# Shaping an antibody against an IS30-like helix-turn-helix protein

The target is a transposase IS30-like HTH domain-containing protein from Oscillospiraceae.

Target sequence: MAKHMTQDDRKVLEARYNAGQSVAGIARAMSFNYSTIYKELKRGDTGKMDANGRAGYSAELGQKRLYNAKQRLRYRADCPEE

Starting antibody Fv, numbered sequentially along each of VH and VL: VH: QVQLQESGAELVRPGASVKLSCKASGYNFTDSLMNWVKQRPGQGLEWIGNIDAQDGIINYNQKFKDKATLTVDKSSNTAYIQLSSPTSEDSAVYYCTRMDKGPPYWGQGTTLTVSA VL: DIQLTQSPALMSASPGEKVTMTCSASSSVDSIYWYQQKPRSSPKPWIYLEDSLASGVPARFSGSGSGTSYSLTISSMEAEDAATYYCQQPDVSTSTFGGGTKLELK

Modelled complex:
Amino acid sequence: MAKHMTQDDRKVLEARYNAGQSVAGIARAMSFNYSTIYKELKRGDTGKMDANGRAGYSAELGQKRLYNAKQRLRYRADCPEE
Amino acid sequence: QVQLQESGAELVRPGASVKLSCKASGYNFTDSLMNWVKQRPGQGLEWIGNIDAQDGIINYNQKFKDKATLTVDKSSNTAYIQLSSPTSEDSAVYYCTRMDKGPPYWGQGTTLTVSA
Amino acid sequence: DIQLTQSPALMSASPGEKVTMTCSASSSVDSIYWYQQKPRSSPKPWIYLEDSLASGVPARFSGSGSGTSYSLTISSMEAEDAATYYCQQPDVSTSTFGGGTKLELK
């Protein structure tokens, strides 16, 4: 069953990812769909390589970018003409 | 740069087990799943299964559960698919493919021909 | 298993025409990936995570959809766009591909 990723979930993802766990292993452990994990890793991508030799992830950045994206959608809904 | 280099074309007789390989480079092999995909001539794409290179956990398409065996060798960054008791229905191109947060990566494909 | 039905199976379009093809899932999916394949070539990633263009894909391509209904759109057909397009739901435990839409130049 698909579920929303909370900020606590993002912190767990960050901890497991920094520990070097595979994305598939993380998805199984957290009961999220693989695409949900990959969408979050893309959202919180730090732009830097992490200590495990892969693209870094930040839960804080992921949450911030999600919040910013939600604010843009609300703004567009209030202004139906572009 | 991520590369998936698949083994060369194979011609086998029915019943002669065959093992195809996919050598990965340009990323941490144990970070992601390796998927295998079959395409028969003039046909669509069929997902065979995947293997997590970190812990060896495998998911199979039920259609291929008794046909294919997926393995990895972490020391050589190589994934394998072994096809048991091949028949003409197994003649196809076999692709390895790796999921990523960006676009997935595909090998060039290995053509397997099973001739009577 | 989630079945993906691509429609139409075969279509043609003249240069400059808008092209839309669909991928329908038998139950809700989180994401759809799209691939372009030309004869004698391996499939190429085209659109990932339902609406992100792969590197080098022309901006005339777009992906959209959610739940059980997804589409790939070409805003203005070009001759090089003639190919077969496959959709995929990439679930870890059981991934599936659609049967493909063959797009021909009219």

All structures here, and the effect of every swap, are computed predictions rather than measurements.

## 1. VH L33F

VH Leu33, in CDR-H1, rests against target Ala24 and Tyr34. True or false: L33F strengthens binding?

False; predicted binding is far weaker, and the starting design remains the baseline. The variant finds no reliable docking position, perhaps because a rigid ring cannot fit the space that leucine fills.

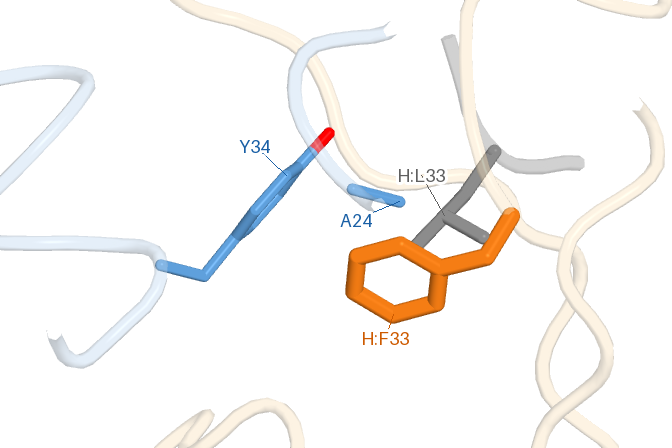
VH L33F beside target Ala24 and Tyr34, with the old side chain gray, the new one orange and target residues blue. Only one of the repeated predictions is pictured each time, with dashes for its possible hydrogen bonds; some don't hold up in repeat predictions, and the text doesn't count them.

## 2. VH K101R

VH Lys101, in CDR-H3, lies against target Tyr38 and Leu41 and forms a salt bridge with Asp45. Is K101R enhancing, neutral or detrimental?

Enhancing, by prediction, and this variant becomes the baseline. Arginine gives up the salt bridge but keeps the Tyr38 and Leu41 packing and hydrogen-bonds to target Tyr17 and the Ala55 backbone. Its broad guanidinium group probably reaches partners that lysine's single amine cannot.

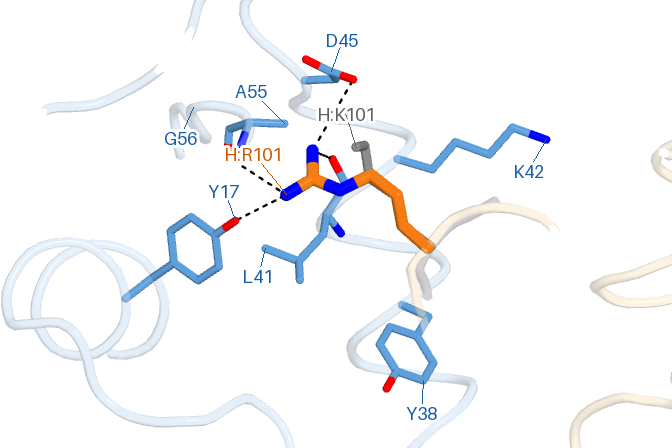
VH K101R among target Tyr17, Tyr38, Leu41, Asp45 and Ala55.

## 3. VH R101F

VH Arg101 now touches target Tyr17, Tyr38, Leu41 and Ala55. How would R101F change the interaction?

It is predicted to weaken it greatly, so arginine stays. No dependable pose emerges. Phenylalanine offers a packing surface but lacks the charge, flexibility and hydrogen-bond donors that this site may need.

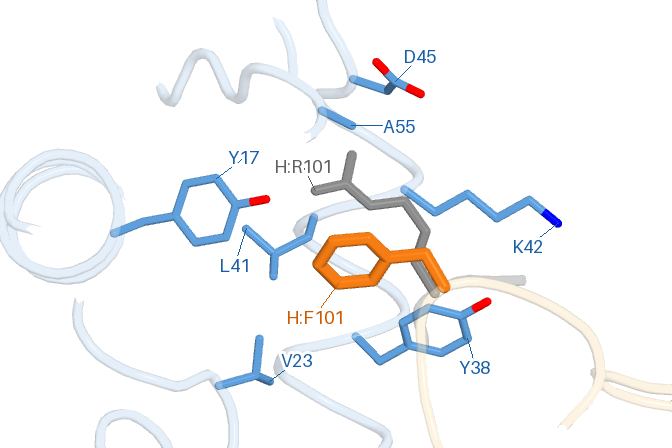
VH R101F near target Tyr17, Tyr38, Leu41 and Ala55.

## 4. VH R101P

The same arginine spans from target Tyr38 and Leu41 to its hydrogen-bond partners, Tyr17 and Ala55. Which way does R101P shift affinity?

Sharply downward in the model, which cannot place this variant with confidence. Proline is uncharged and probably too short to bridge these residues, and it may also distort CDR-H3.

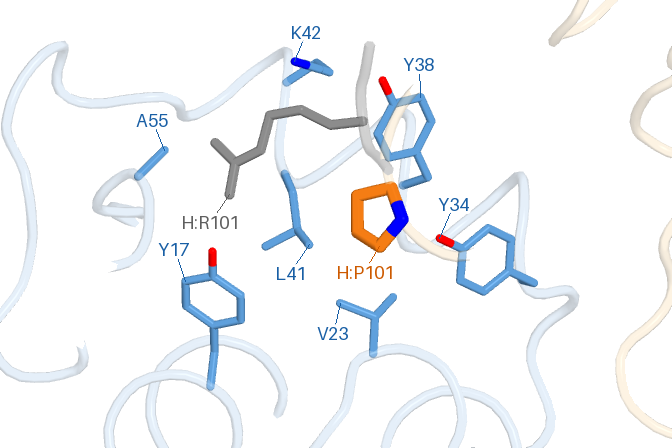
VH R101P with target Tyr17, Tyr38, Leu41 and Ala55.

## 5. VL D91Y

VL Asp91, in CDR-L3, contacts target Asn33 and hydrogen-bonds to Ser35. True or false: D91Y tightens binding?

False; computed binding falls steeply, and the docking becomes uncertain. A small polar side chain seems suited to these polar neighbors, where a tyrosine ring may be too bulky.

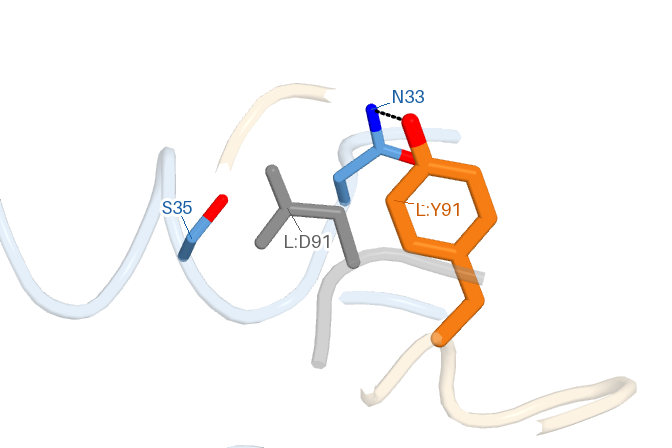
VL D91Y next to target Asn33 and Ser35.

## 6. VL S52N

VL Ser52, in CDR-L2, hydrogen-bonds to target Lys42. Does S52N enhance affinity, reduce it or leave it alone?

It enhances predicted affinity and joins K101R in the baseline. Yet asparagine loses the hydrogen bond and only grazes Lys42, so the contacts do not explain the gain.

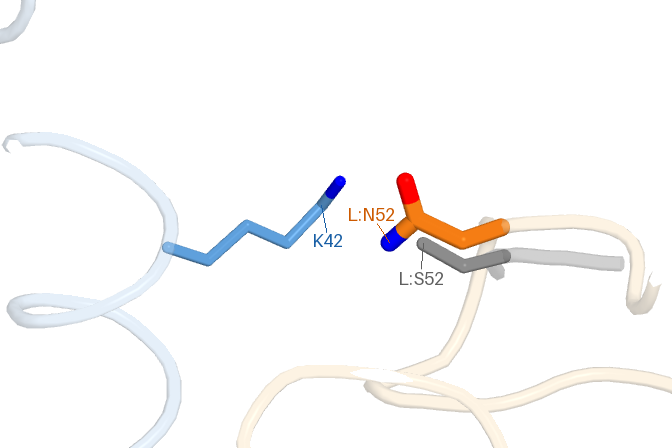
VL S52N beside target Lys42.

## 7. VH D52I

VH Asp52, in CDR-H2, hydrogen-bonds to target Ser22 and the Gly25 backbone, touches Ala24 and forms a salt bridge with Arg28. What would D52I do to the interaction?

It is expected to weaken it severely, and the variant has no trustworthy pose. Isoleucine can supply neither the hydrogen bonds nor the charge, which likely leaves a polar patch of the target without a partner.

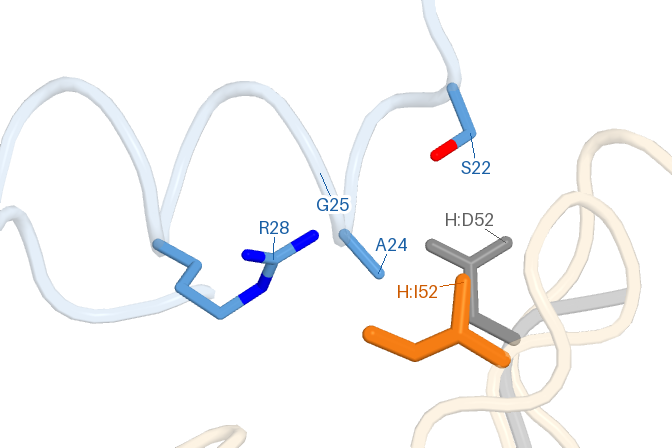
VH D52I among target Ser22, Ala24, Gly25 and Arg28.

## 8. VH R101Y

In the current baseline, VH Arg101 hydrogen-bonds to target Tyr17 and leans on Tyr38 and Leu41. In which direction does R101Y move affinity?

Far downward, by prediction. Tyrosine does pack against target Tyr38, Leu41, Lys42 and Ala55, and hydrogen-bonds to Asp45. However, the Tyr17 bond goes, as does the bond from VH Asp52 to target Gly25. With phenylalanine and proline also faring badly, this site appears to prefer a long, flexible, positive side chain.

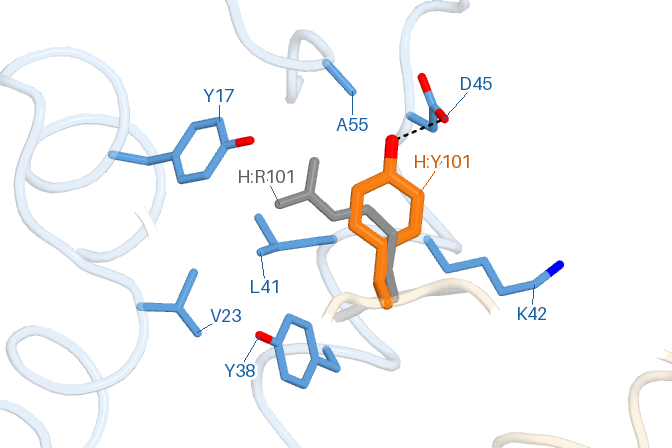
VH R101Y near target Tyr17, Tyr38, Leu41, Lys42, Asp45 and Ala55.

## 9. VL P90L

VL Pro90, in CDR-L3, only brushes target Tyr34 and Ser35. True or false: P90L improves binding?

False; modelled binding gets weaker, and proline is kept. Leucine settles against Tyr34, and VL Val92 gains contact with target Arg28. Proline's hold on the loop's shape may be worth more than this added packing.

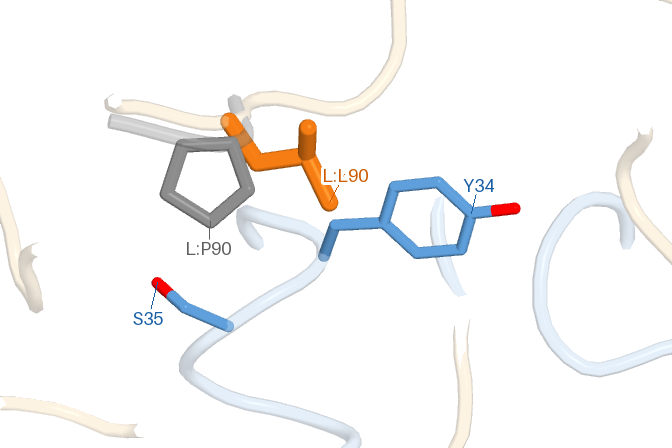
VL P90L beside target Tyr34 and Ser35.

## 10. VL Y33K

VL Tyr33, at the end of CDR-L1, makes only slight contact with target Tyr38. Would you class Y33K as enhancing, neutral or detrimental?

Strongly detrimental in the prediction, with no convincing docked arrangement. The tyrosine may support the surrounding loops, and lysine would also bring a positive charge toward a target helix that already carries Lys39 and Lys42.

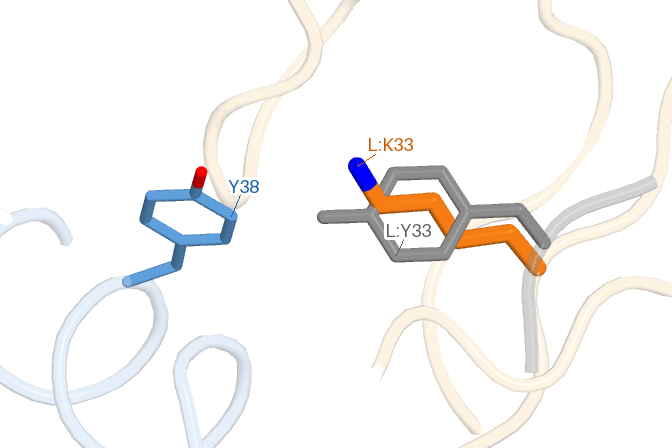
VL Y33K, overlaid on the baseline's pose, with target Tyr38.

## 11. VH D100S

VH Asp100, in CDR-H3, just grazes target Tyr38. How would D100S affect the interaction?

It is predicted to weaken it, so aspartate stays. Serine touches Tyr38 just as lightly, but other contacts shift. VH Arg101 gains a salt bridge with target Asp45, while VH Asp31 loses its own with target Arg54 and VH Asp52 loses its Gly25 bond. Asp100 may therefore help set how the antibody sits.

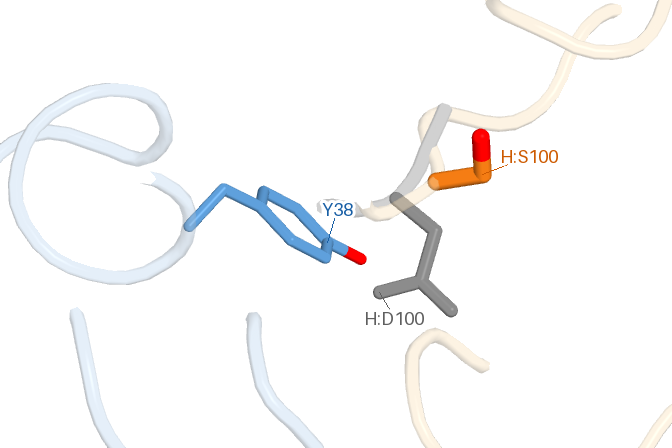
VH D100S next to target Tyr38.

## 12. VL Y33F

VL Tyr33 still sits at the fringe of target Tyr38. Does Y33F push affinity up, down or neither way?

Down, as computed, though less than lysine does. Phenylalanine holds no steady target contact, and VH Asp52 loses its bond to target Gly25, although VH Arg101 gains bonds to the backbone of target Leu41 and Ala55. The two swaps here suggest that both ring and hydroxyl contribute.

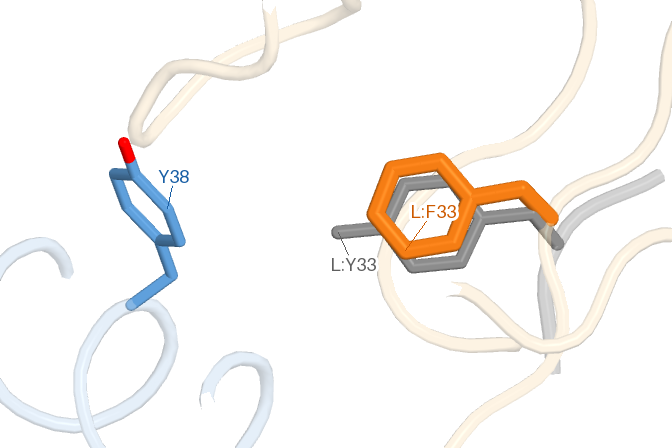
VL Y33F near target Tyr38.

## 13. VH D31F

VH Asp31, in CDR-H1, packs and forms a salt bridge with target Arg54, while its backbone hydrogen-bonds to that of Val23. True or false: D31F strengthens binding?

True; predicted binding improves, and D31F enters the baseline alongside K101R and S52N. The backbone bond survives, and the ring lies against target Gly20, Asn52 and Arg54. Covering these loop residues probably repays the loss of a salt bridge that has to compete with water.

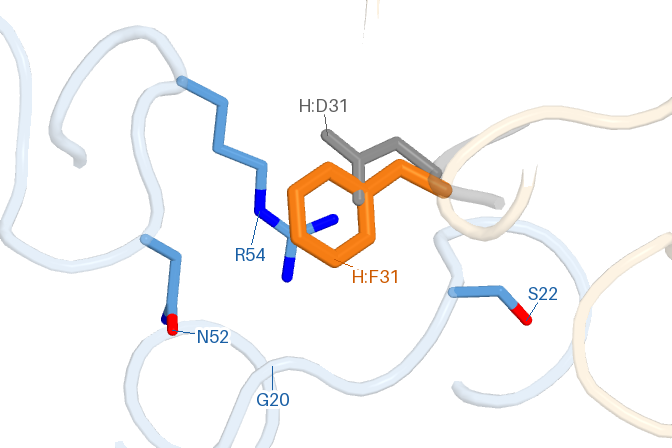
VH D31F among target Gly20, Ser22, Asn52 and Arg54.

## 14. VH I57V

VH Ile57, in CDR-H2, rests on target Arg28. Is I57V helpful, neutral or harmful to affinity?

Neutral; predicted affinity is about the same, and the baseline keeps isoleucine. Valine also rests on Arg28, so the one carbon it lacks seems dispensable.

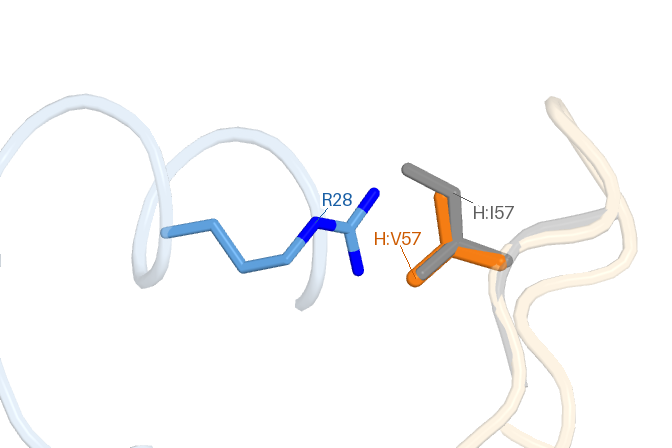
VH I57V beside target Arg28.

## 15. VL D91P

VL Asp91 now lies against target Asn33. How would D91P alter the interaction?

The model expects it to weaken, so aspartate remains. Proline leaves Asn33 and only brushes target Tyr34. VH Arg101 also trades its packing on target Tyr17 and Tyr38 for backbone bonds to Leu41 and Ala55. As with tyrosine, losing the small polar side chain is a plausible cause.

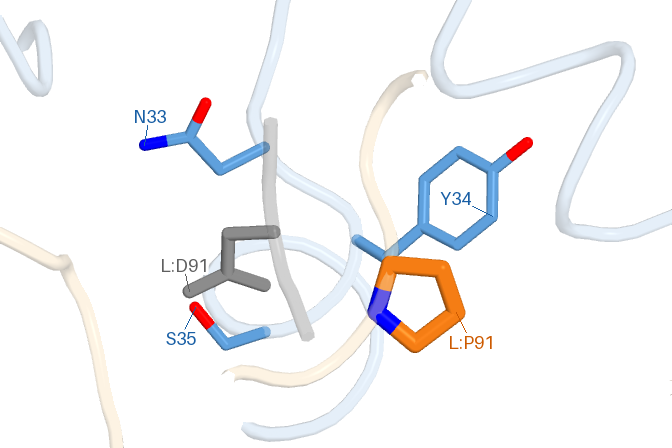
VL D91P near target Asn33, Tyr34 and Ser35.

## 16. VH T30W

VH Thr30, in CDR-H1, makes marginal contact with target Ser22. Which way does T30W take affinity?

Downward, by prediction, and threonine is retained. Tryptophan merely skims target Gly20, while VH Asp52 loses its bond to target Gly25 and VH Arg101 its packing on target Tyr17. The large ring seems to disturb the fit without finding a surface to cover.

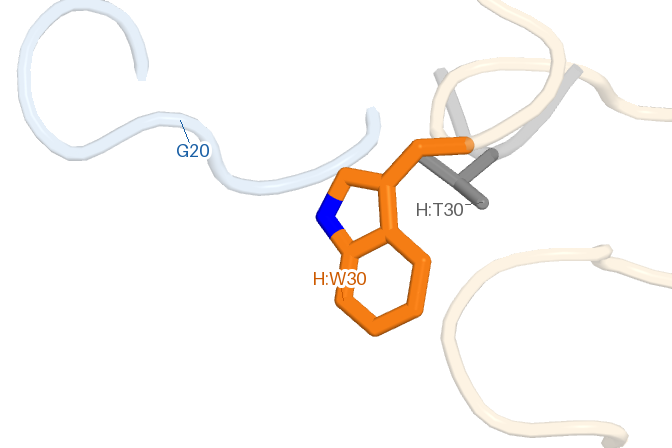
VH T30W next to target Gly20.

## 17. VH I57D

VH Ile57 offers a nonpolar surface to target Arg28. True or false: I57D makes binding stronger?

False; predicted binding is much weaker. Aspartate keeps the contact and adds a salt bridge with Arg28, while VL Leu49 loses touch with target Ser35. VH Asp52 and Asp55 already pair with that arginine, so a third acid may crowd like charges together where isoleucine or valine gives nonpolar cover.

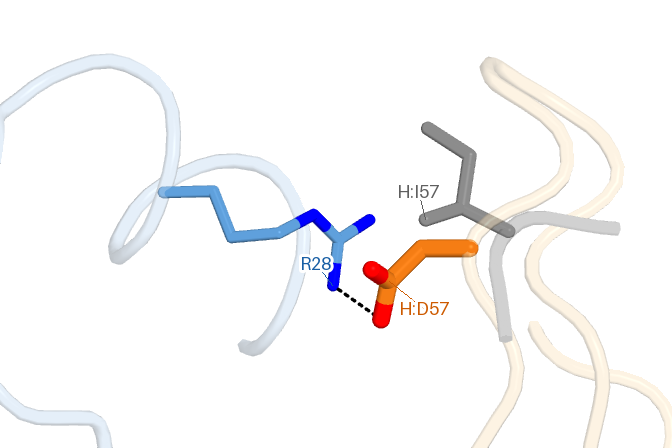
VH I57D beside target Arg28.

## The best design

The best design carries VH D31F/K101R and VL S52N. It is predicted to bind far better than the starting antibody, with a confidently modelled interface.

Final sequence: VH: QVQLQESGAELVRPGASVKLSCKASGYNFTFSLMNWVKQRPGQGLEWIGNIDAQDGIINYNQKFKDKATLTVDKSSNTAYIQLSSPTSEDSAVYYCTRMDRGPPYWGQGTTLTVSA VL: DIQLTQSPALMSASPGEKVTMTCSASSSVDSIYWYQQKPRSSPKPWIYLEDNLASGVPARFSGSGSGTSYSLTISSMEAEDAATYYCQQPDVSTSTFGGGTKLELK

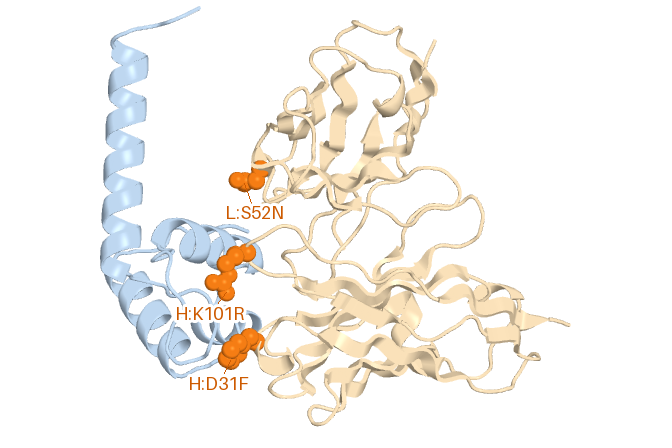
The final complex, with the target pale blue, the antibody pale orange and the side chains that differ from the start as orange spheres.

## What does this target want from a binder?

Around target Ser22 to Arg28, the predictions favor acids at VH 52 and 55, with a branched nonpolar residue at VH 57. VH Gln54 bonds to the nearby target backbone, and VH Leu33 fits against target Ala24 and Tyr34. An aromatic ring at VH 31 suits the target loops bearing Gly20, Asn52 and Arg54.

Along the target helix from Tyr34 to Lys42, they favor a long positive side chain at VH 101, preferably arginine, which also reaches target Tyr17. VH Met99 and VL Asp30, Tyr48, Leu49 and Glu50 line this helix too, though none is varied here. Aspartate at VL 91 suits target Asn33, and asparagine is preferred to serine at VL 52 for reasons that remain unclear.

The predictions argue against aromatic rings at VH 30, 33 and 101 or VL 91, proline at VH 101 or VL 91, a nonpolar residue at VH 52, and a third acid beside target Arg28. They also favor keeping VL Tyr33, VL Pro90 and VH Asp100, which hardly touch the target but may hold the binding loops in place.